Scientist: What kind of surface does this minibinder cover on its target, the Staphylococcus protein known as Genomic island nu Sa alpha2?

The target sequence: MVSEEEFRLLKQSITELAAKMGNNQLETYSVSLLFLEMEYGLESFDKIFTAFLRYTSERHSDDMNAEDLKVLIDKYNESNHEISDFMKNKIIIGFATNYIPSLGELATELQTDMICNGIKKENN

The 88-residue starting binder: MLFSEKTVKIIQEILKAIDEVLGFDDNDSSQTPSKAMQALMSMAQNGDDSPESAELAADALEEEGGVDDPEKREELVERILEVFAEHR

Modelled complex:
């Protein structure tokens, strides 16, 4: 069994490596690390992943939308944490880049929207 | 590790087969137990289409109360193996 201190150092190490590989506020390099860091839990990860797989199996890429996926995230979130709209975007991007290529166009749209909102906040 | 499009398709078809065999509605948010999902992901990622691995996935579903009928369990194993055969 890994001690609490060993777990904290391991998590810090993985976070540092992910950041060097490109993980940031606009790109989810590892969706599993996101769930680990935010403490959403493995059960939530598996249920949301399964729901996304079912959603995408019945649809072409141009029939997919972020609001449907955000409903699924809320439906299958088993953690005690409320998941913000920003974090839902990161989750969708993470699953698109890590596991589900058919979500790729939607992920690009979300990343673009996040950049535009970031520019607006910076200018304000 | 990224899944290939083939891996994703195999998993999606197996999930559909599970829903059909167990009689889940599209709106009932059927939940595949985490252990079963992990077993199916491993099979699809590694190309493991052995009957033994399909039975382990079906066993995981049975252990978590998803399958209580031996005929449905056997049908699940058969459907899982059929999905792999279709993607060879």
């Amino acid at each position: 069994m890994v001690s609490e201190e060993e777990f904290r150092l391991l998590k810090q190490s993985i976070t540092e490596l992910a950041a060097k590989m490109g993980n940031n506020q606009l790109e989810t390099y590892s969706v599993s690390l996101l769930f680990l860091e935010m403490e959403y839990g493995l059960e939530s990860f598996d249920k949301i992943f399964t729901a996304f797989l079912r959603y995408t199996s019945e649809r072409h890429s141009d029939d997919m939308n972020a609001e449907d996926l955000k409903v699924l995230i809320d439906k299958y979130n088993e953690s005690n944490h409320e998941i913000s709209d920003f974090m839902k975007n990161k989750i969708i991007i993470g699953f698109a880049t890590n596991y589900i290529p058919s979500l790729g166009e939607l992920a690009t749209e979300l990343q673009t929207d996040m950049i535009c909102n970031g520019i607006k906040k910076e200018n304000n | 590790m990224l899944f290939s499009e083939k891996t994703v398709k195999i998993i999606q078809e197996i999930l559909k087969a599970i829903d059909e065999v167990l009689g889940f509605d599209d709106n009932d948010s059927s939940q595949t137990p985490s252990k079963a999902m992990q077993a199916l992901m491993s099979m699809a990622q590694n190309g493991d289409d052995s009957p033994e691995s399909a039975e382990l996935a079906a066993d995981a579903l049975e252990e978590e109360g998803g399958v209580d009928d031996p005929e449905k369990r056997e049908e699940l194993v058969e459907r899982i193996l059929e999905v792999f055969a279709e993607h060879r």

Colleague: It covers a mostly helical surface that mixes aromatic, aliphatic, polar and charged side chains. The structures are generated by a model, and every effect on binding is predicted from them rather than measured. Each design alters the baseline, meaning the best binder so far.

Scientist: What does Phe3→Pro do in the binder's opening loop?

Colleague: It is computed to be unfavorable. Phe3 rests against the target's Phe49 and Tyr99, whereas the proline design cannot be placed reliably. Losing the aromatic ring and restricting the backbone may both matter. Phe3 stays.

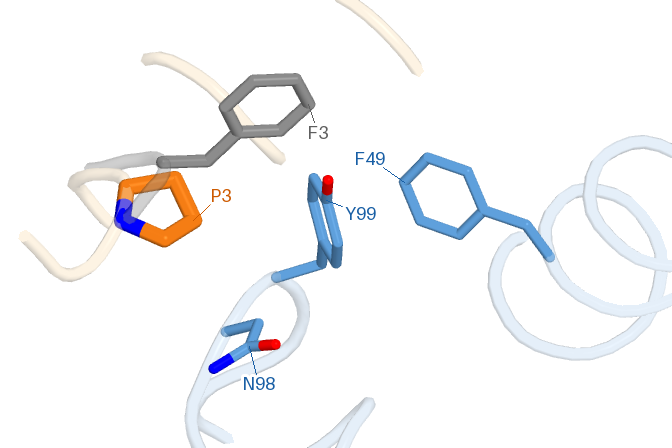
Phe3→Pro beside target Phe49, Asn98 and Tyr99, with the old side chain gray, the new one orange and target residues blue. Only one of the repeated predictions is pictured each time, with dashes for its possible hydrogen bonds; the discussion ignores those that don't recur across predictions.

Scientist: And Leu15→Ser, in the first helix?

Colleague: This too is computed to be unfavorable, so leucine remains. Leu15 lies against target Thr50 and Leu53. The serine design has no dependable bound arrangement, but a small polar side chain presumably covers that patch poorly.

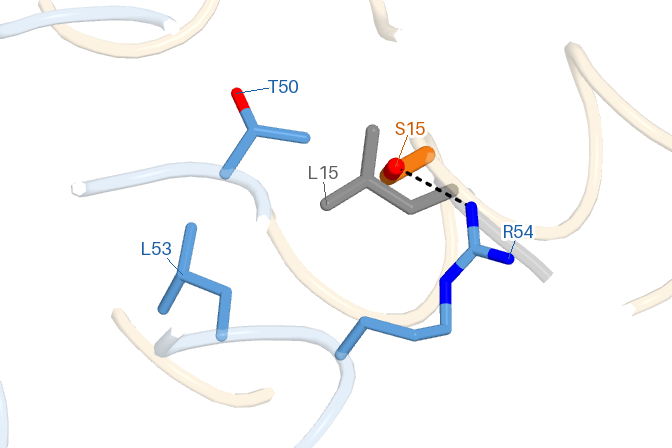
Leu15→Ser with target Thr50, Leu53 and Arg54.

Scientist: How about Met1→Ser, at the tip of the chain?

Colleague: That change is computed to be favorable and enters the baseline. Methionine only grazes target Asn98 and Tyr99, while serine hydrogen-bonds to the Asn98 backbone, which may secure the binder's end. Binder Met41 also gains contact with target Tyr99, though binder Leu2 stops packing against Asn98.

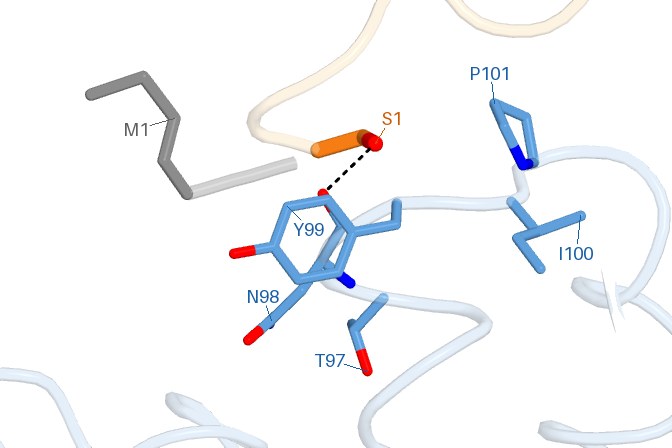
Met1→Ser near target Thr97, Asn98 and Tyr99, with the old binder overlaid on the new pose.

Scientist: What happens with Ser34→Thr in the second helix?

Colleague: It is computed to be about neutral, and Ser34 stays. Serine touches target Asp46 and hydrogen-bonds to it; threonine keeps only the touch. The binder's preceding loop loses hydrogen bonds, while its Thr32 gains packing against target Lys47 and Thr50, perhaps in compensation.

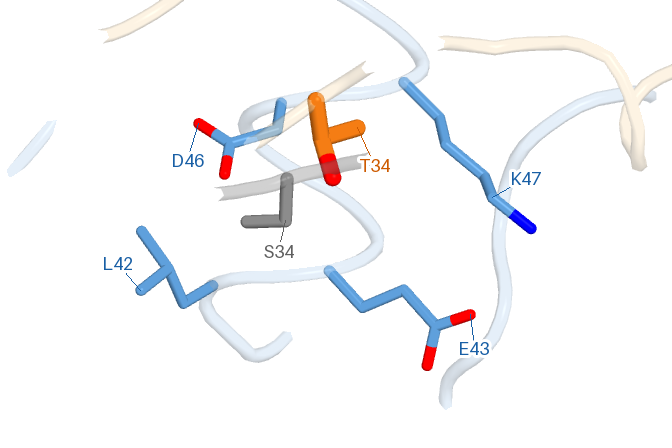
Ser34→Thr among target Leu42, Glu43, Asp46 and Lys47.

Scientist: And Ser34→Lys at the same place?

Colleague: Lysine is computed to be unfavorable and is set aside. It lies against target Leu42 and Asp46, but no salt bridge replaces serine's hydrogen bond. Binder Ser29 loses target Tyr76, and binder Met37 loses Asp46. The position seems to suit small side chains better than a long one.

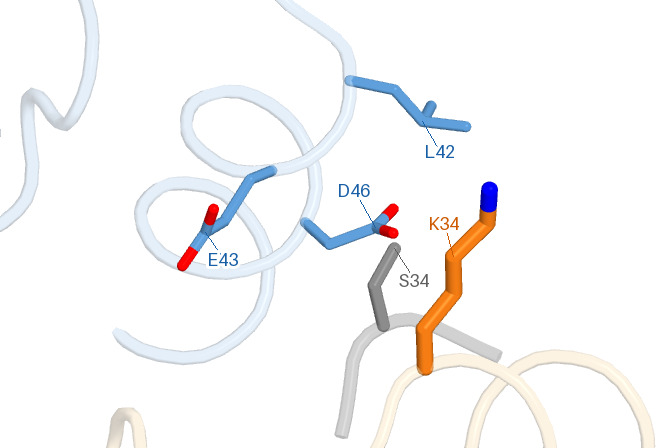
Ser34→Lys beside target Leu42, Glu43 and Asp46.

Scientist: What about Asp26→Pro, in the loop between those helices?

Colleague: The result is computed to be favorable, and Pro26 carries forward. Both residues make only glancing contact with target Arg54, so direct contacts explain little. Proline restricts the backbone and may help shape the loop, where binder Ser29 gains a hydrogen bond to the backbone of target Ala51.

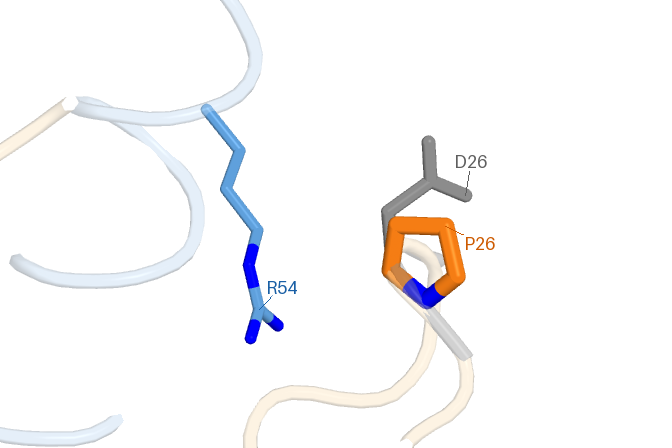
Asp26→Pro next to target Arg54.

Scientist: How does Ile11→Leu fare in the first helix?

Colleague: It is computed to be favorable and joins the baseline. Isoleucine scarcely reaches target Leu53, whereas leucine settles against it. The two are the same size, so branching farther from the backbone probably gives a better fit. Binder Gln38 also picks up target Leu42, while binder Thr32 loses its hydrogen bond to target Arg54.

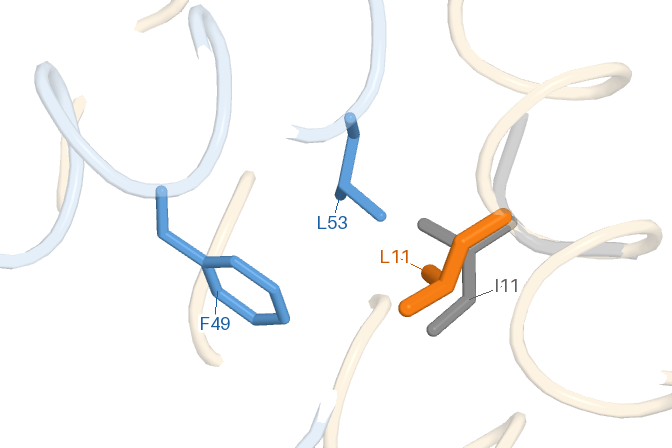
Ile11→Leu with target Phe49 and Leu53.

Scientist: What follows from Met37→Gly in the second helix?

Colleague: That design is computed to be strongly unfavorable, so Met37 is kept. Methionine packs against target Asp46 and Phe49, which glycine hardly reaches, and the binder's loop loses hydrogen bonds to target Lys47, Arg54 and Tyr76. Glycine probably leaves a gap and may also loosen the helix.

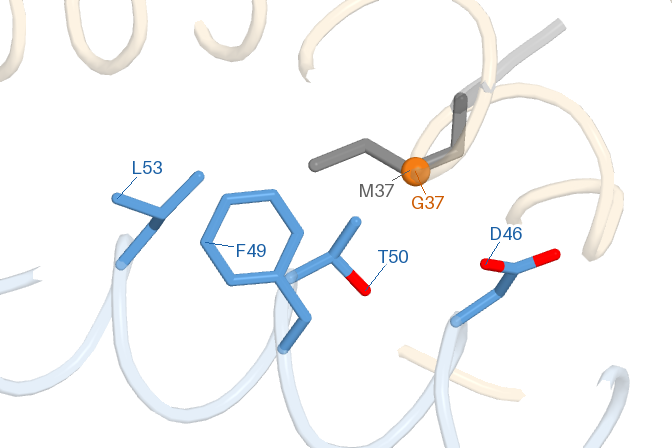
Met37→Gly facing target Asp46, Phe49, Thr50 and Leu53.

Scientist: And Thr32→Gln, in the loop just before that helix?

Colleague: It is computed to be unfavorable and is dropped. Threonine only brushes target Arg54; glutamine hydrogen-bonds to it and reaches target Lys47 and Tyr76. However, binder Asn27, Asp28 and Ser29 lose hydrogen bonds to those same residues. The longer side chain may win its contacts at its neighbors' expense.

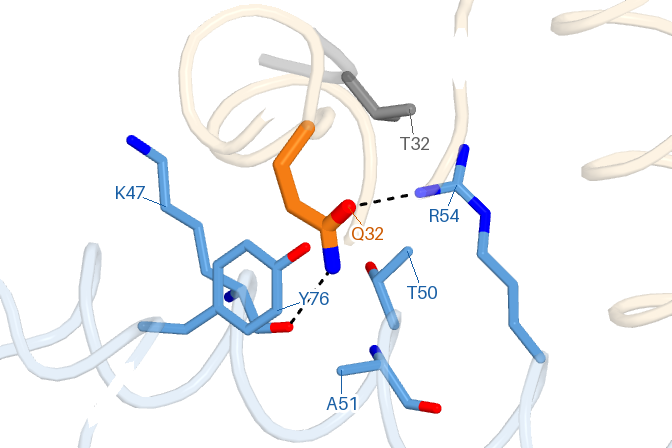
Thr32→Gln amid target Lys47, Thr50, Ala51, Arg54 and Tyr76.

Scientist: What if Leu2→Arg in the opening loop comes with Leu15→Glu in the first helix?

Colleague: The pair is computed to be strongly unfavorable, and neither is kept. Arg2 retains the backbone hydrogen bond with target Asn98, but leans on that residue instead of Tyr99. Glu15 keeps target Thr50 and forms a salt bridge with Arg54, while giving up Leu53. Lost hydrophobic cover would fit the Leu15→Ser result, though the blame cannot be divided here.

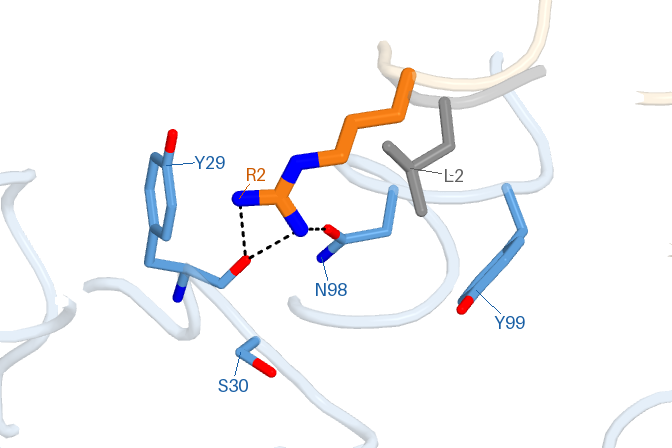
Leu2→Arg with the target's Tyr29, Ser30, Asn98 and Tyr99.

Scientist: How about Met41→Lys in the second helix, with Ala85→Glu in the fourth?

Colleague: Together they are computed to be roughly neutral, leaving the baseline alone. Met41 contacts target Phe45, Phe49 and Tyr99. Lysine keeps Phe49 and forms a salt bridge with target Asp46, possibly offsetting the lost packing. Binder position 85 has no lasting target contact either way.

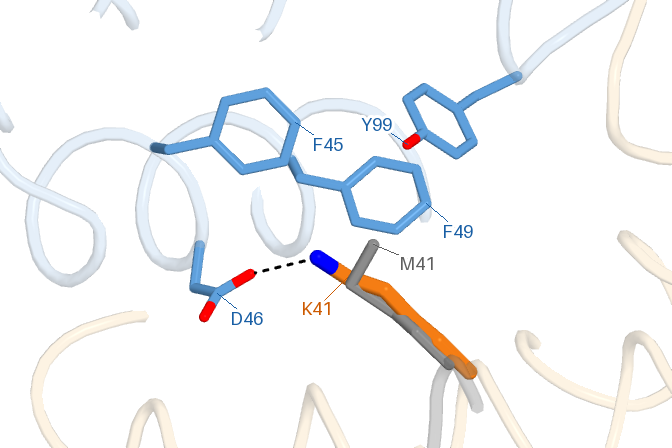
Met41→Lys near target Phe45, Asp46, Phe49 and Tyr99.

Scientist: Back in the first helix, what does Leu11→Ala do?

Colleague: It is computed to be unfavorable by a wide margin, so Leu11 stays. Alanine seems too short to replace leucine against target Leu53. Binder Phe3 and Met41 also lose target Phe49 and Phe45, respectively, and new loop hydrogen bonds to target Arg54 apparently cannot compensate.

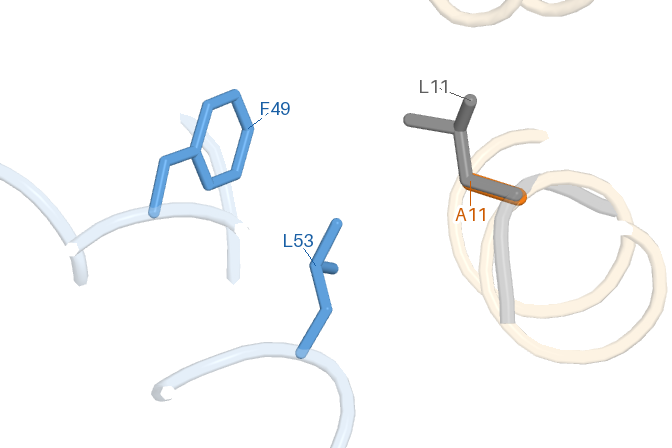
Leu11→Ala opposite target Phe49 and Leu53.

Scientist: And His87→Phe, in the fourth helix?

Colleague: That is computed to make little difference and is not adopted. Neither side chain consistently meets the target, which fits the outcome, although binder Met41 loses contact with target Phe45.

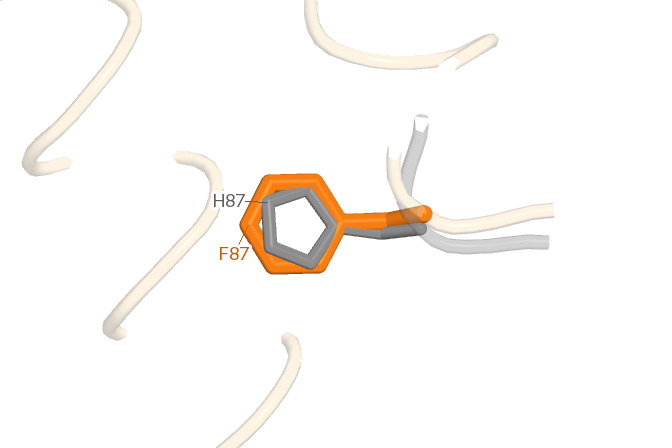
His87→Phe, with no target residue near enough to draw.

Scientist: What does Leu11→Tyr give?

Colleague: Tyrosine is computed to be strongly unfavorable, and leucine again remains. The ring touches target Phe49 as well as Leu53, but binder Met37 loses target Asp46 and Phe49, and binder Met41 loses Phe45. It may crowd out the second helix. Taken with isoleucine and alanine, this suggests that position 11 depends on both size and shape.

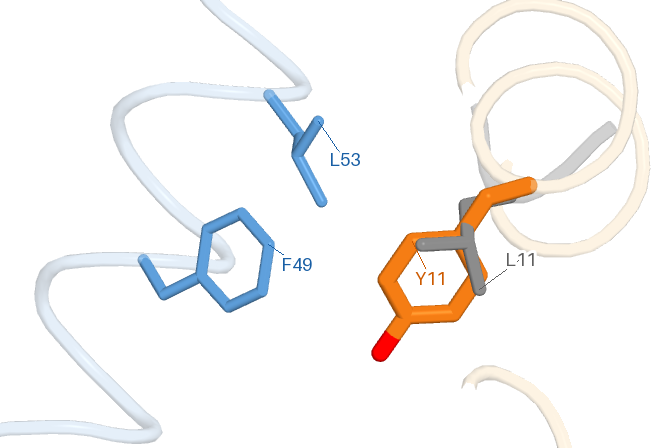
Leu11→Tyr beside target Phe49 and Leu53.

Scientist: And Leu15→Phe, one helical turn along?

Colleague: It is also computed to be strongly unfavorable, so the baseline holds. Phenylalanine keeps target Thr50 and Leu53 and adds Arg54. Meanwhile, binder Asp28 loses its backbone hydrogen bond to Arg54, and binder Glu5 and Ser29 lose packing against target Pro101 and Lys47, respectively. Being hydrophobic seems insufficient when the bulk disturbs other contacts.

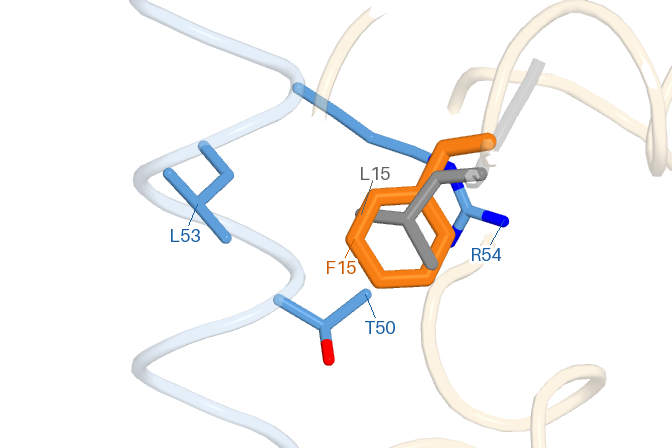
Leu15→Phe with target Thr50, Leu53 and Arg54.

Scientist: What about Ser1→Ile at the chain's tip?

Colleague: The change is computed to be unfavorable, and Ser1 is retained. Isoleucine merely skims target Thr97 and Asn98, without serine's hydrogen bond to the Asn98 backbone. Methionine lacks that bond too, which suggests that a small hydrogen-bonding residue suits this spot.

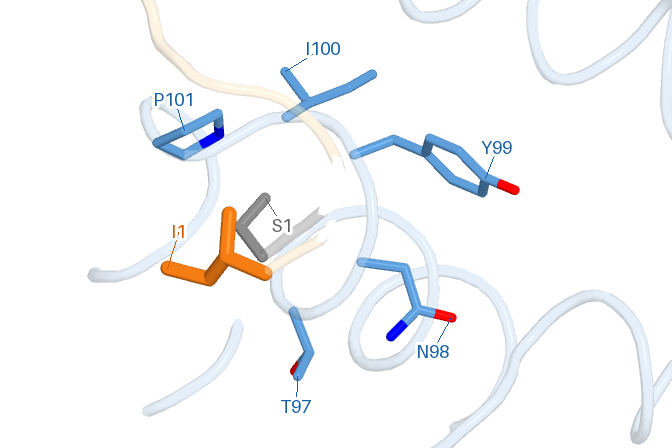
Ser1→Ile along target residues Thr97 to Pro101.

Scientist: How do Thr32→Val in the loop and Ala54→Val in the third helix do together?

Colleague: The combination is computed to be favorable, and both enter the baseline. Thr32 lightly touches target Arg54, and the similarly sized valine lightly touches Thr50 and Arg54. Binder position 54 has no persistent target contact before or after. The contacts don't explain the gain, and neither change can be credited alone.

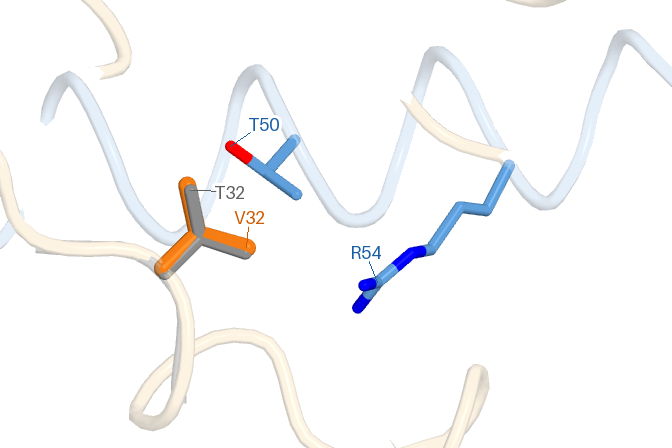
Thr32→Val near target Thr50 and Arg54.

Scientist: What does Asp25→Ile do in that loop?

Colleague: It is computed to be unfavorable, so Asp25 stays. Aspartate sits at the edge of target Arg54, while isoleucine makes no regular target contact. Binder Ser29 loses hydrogen bonds to target Ala51 and Tyr76, and binder Leu11 loses target Phe49. A negative charge near the arginine may help position the loop.

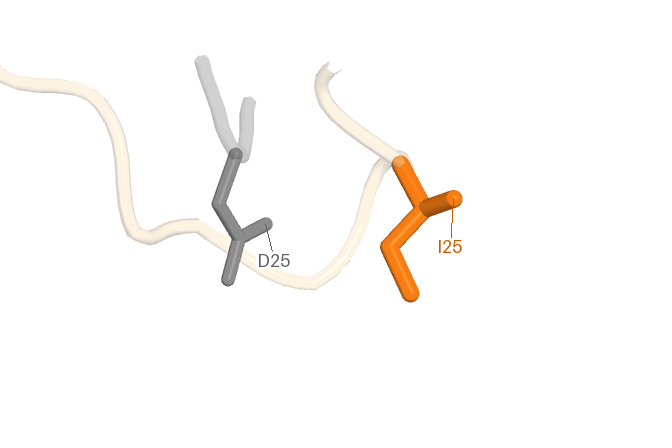
Asp25→Ile, with the old binder overlaid on the new pose and no target residue near enough to draw.

Scientist: And Asp28→Pro with Ser30→Asp, also in the loop?

Colleague: This pair is computed to be unfavorable and is left out. Asp28 hydrogen-bonds through its backbone to target Arg54, which proline only grazes. Asp30 rests against target Tyr76, where serine makes faint contact. Farther away, binder Phe3, Glu5 and Leu11 each lose an interaction. The binder may sit differently, but either change could be responsible.

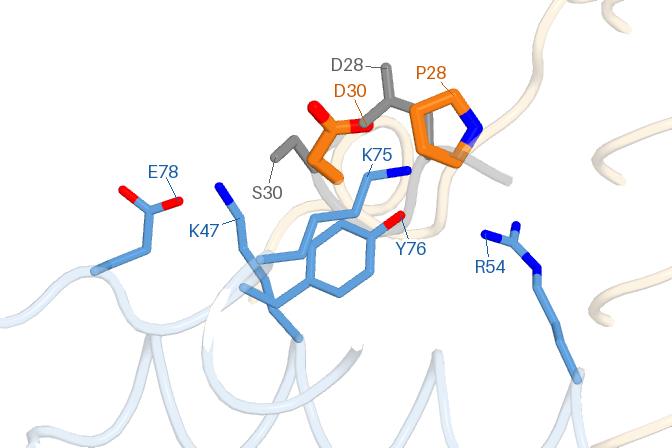
Asp28→Pro and Ser30→Asp with target Lys47, Arg54, Lys75, Tyr76 and Glu78.

Scientist: Which design is best overall?

Colleague: The one carrying Met1→Ser, Ile11→Leu, Asp26→Pro, Thr32→Val and Ala54→Val. It is computed to be far more favorable than the start, and its interface is predicted with confidence.

Its sequence: SLFSEKTVKILQEILKAIDEVLGFDPNDSSQVPSKAMQALMSMAQNGDDSPESVELAADALEEEGGVDDPEKREELVERILEVFAEHR

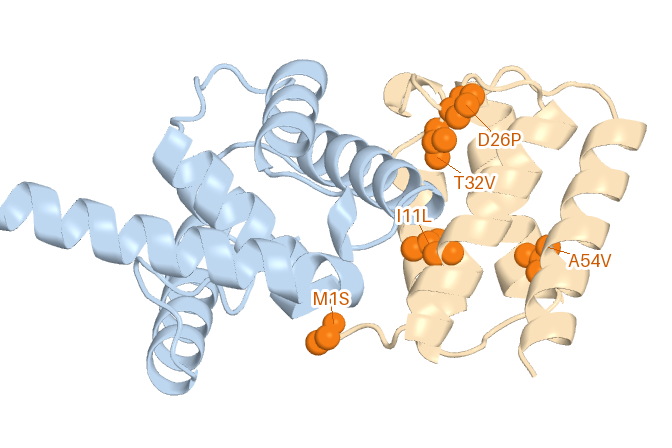
The whole final complex, with the target pale blue, the binder pale orange and side chains that differ from the start as orange spheres.

Scientist: So what does this target want from a binder?

Colleague: The predictions favor closely fitted hydrophobic cover over target Phe49, Thr50, Leu53 and Tyr99, supplied by binder Phe3, Leu11, Leu15 and Met37. Binder Met41 adds to it, though lysine is tolerated there alongside Ala85→Glu.

Around that core, they favor binder Ser1 bonding to the target backbone at Asn98, and a small residue at binder position 34 beside target Asp46. They also favor a binder loop with Asp25, Pro26 and a compact residue at 32, keeping its hydrogen bonds to target Lys47, Arg54 and Tyr76. Binder Gln12, Asp19 and Gln38 make modelled polar contacts with target Thr56, Arg54 and Asp46, respectively, but no design tests them.

The predictions argue against small, polar or aromatic replacements for the two core leucines, proline at 3, glycine at 37, hydrophobic residues at 1, and long side chains at 32 or 34. They tend not to reward a new contact that displaces those around it.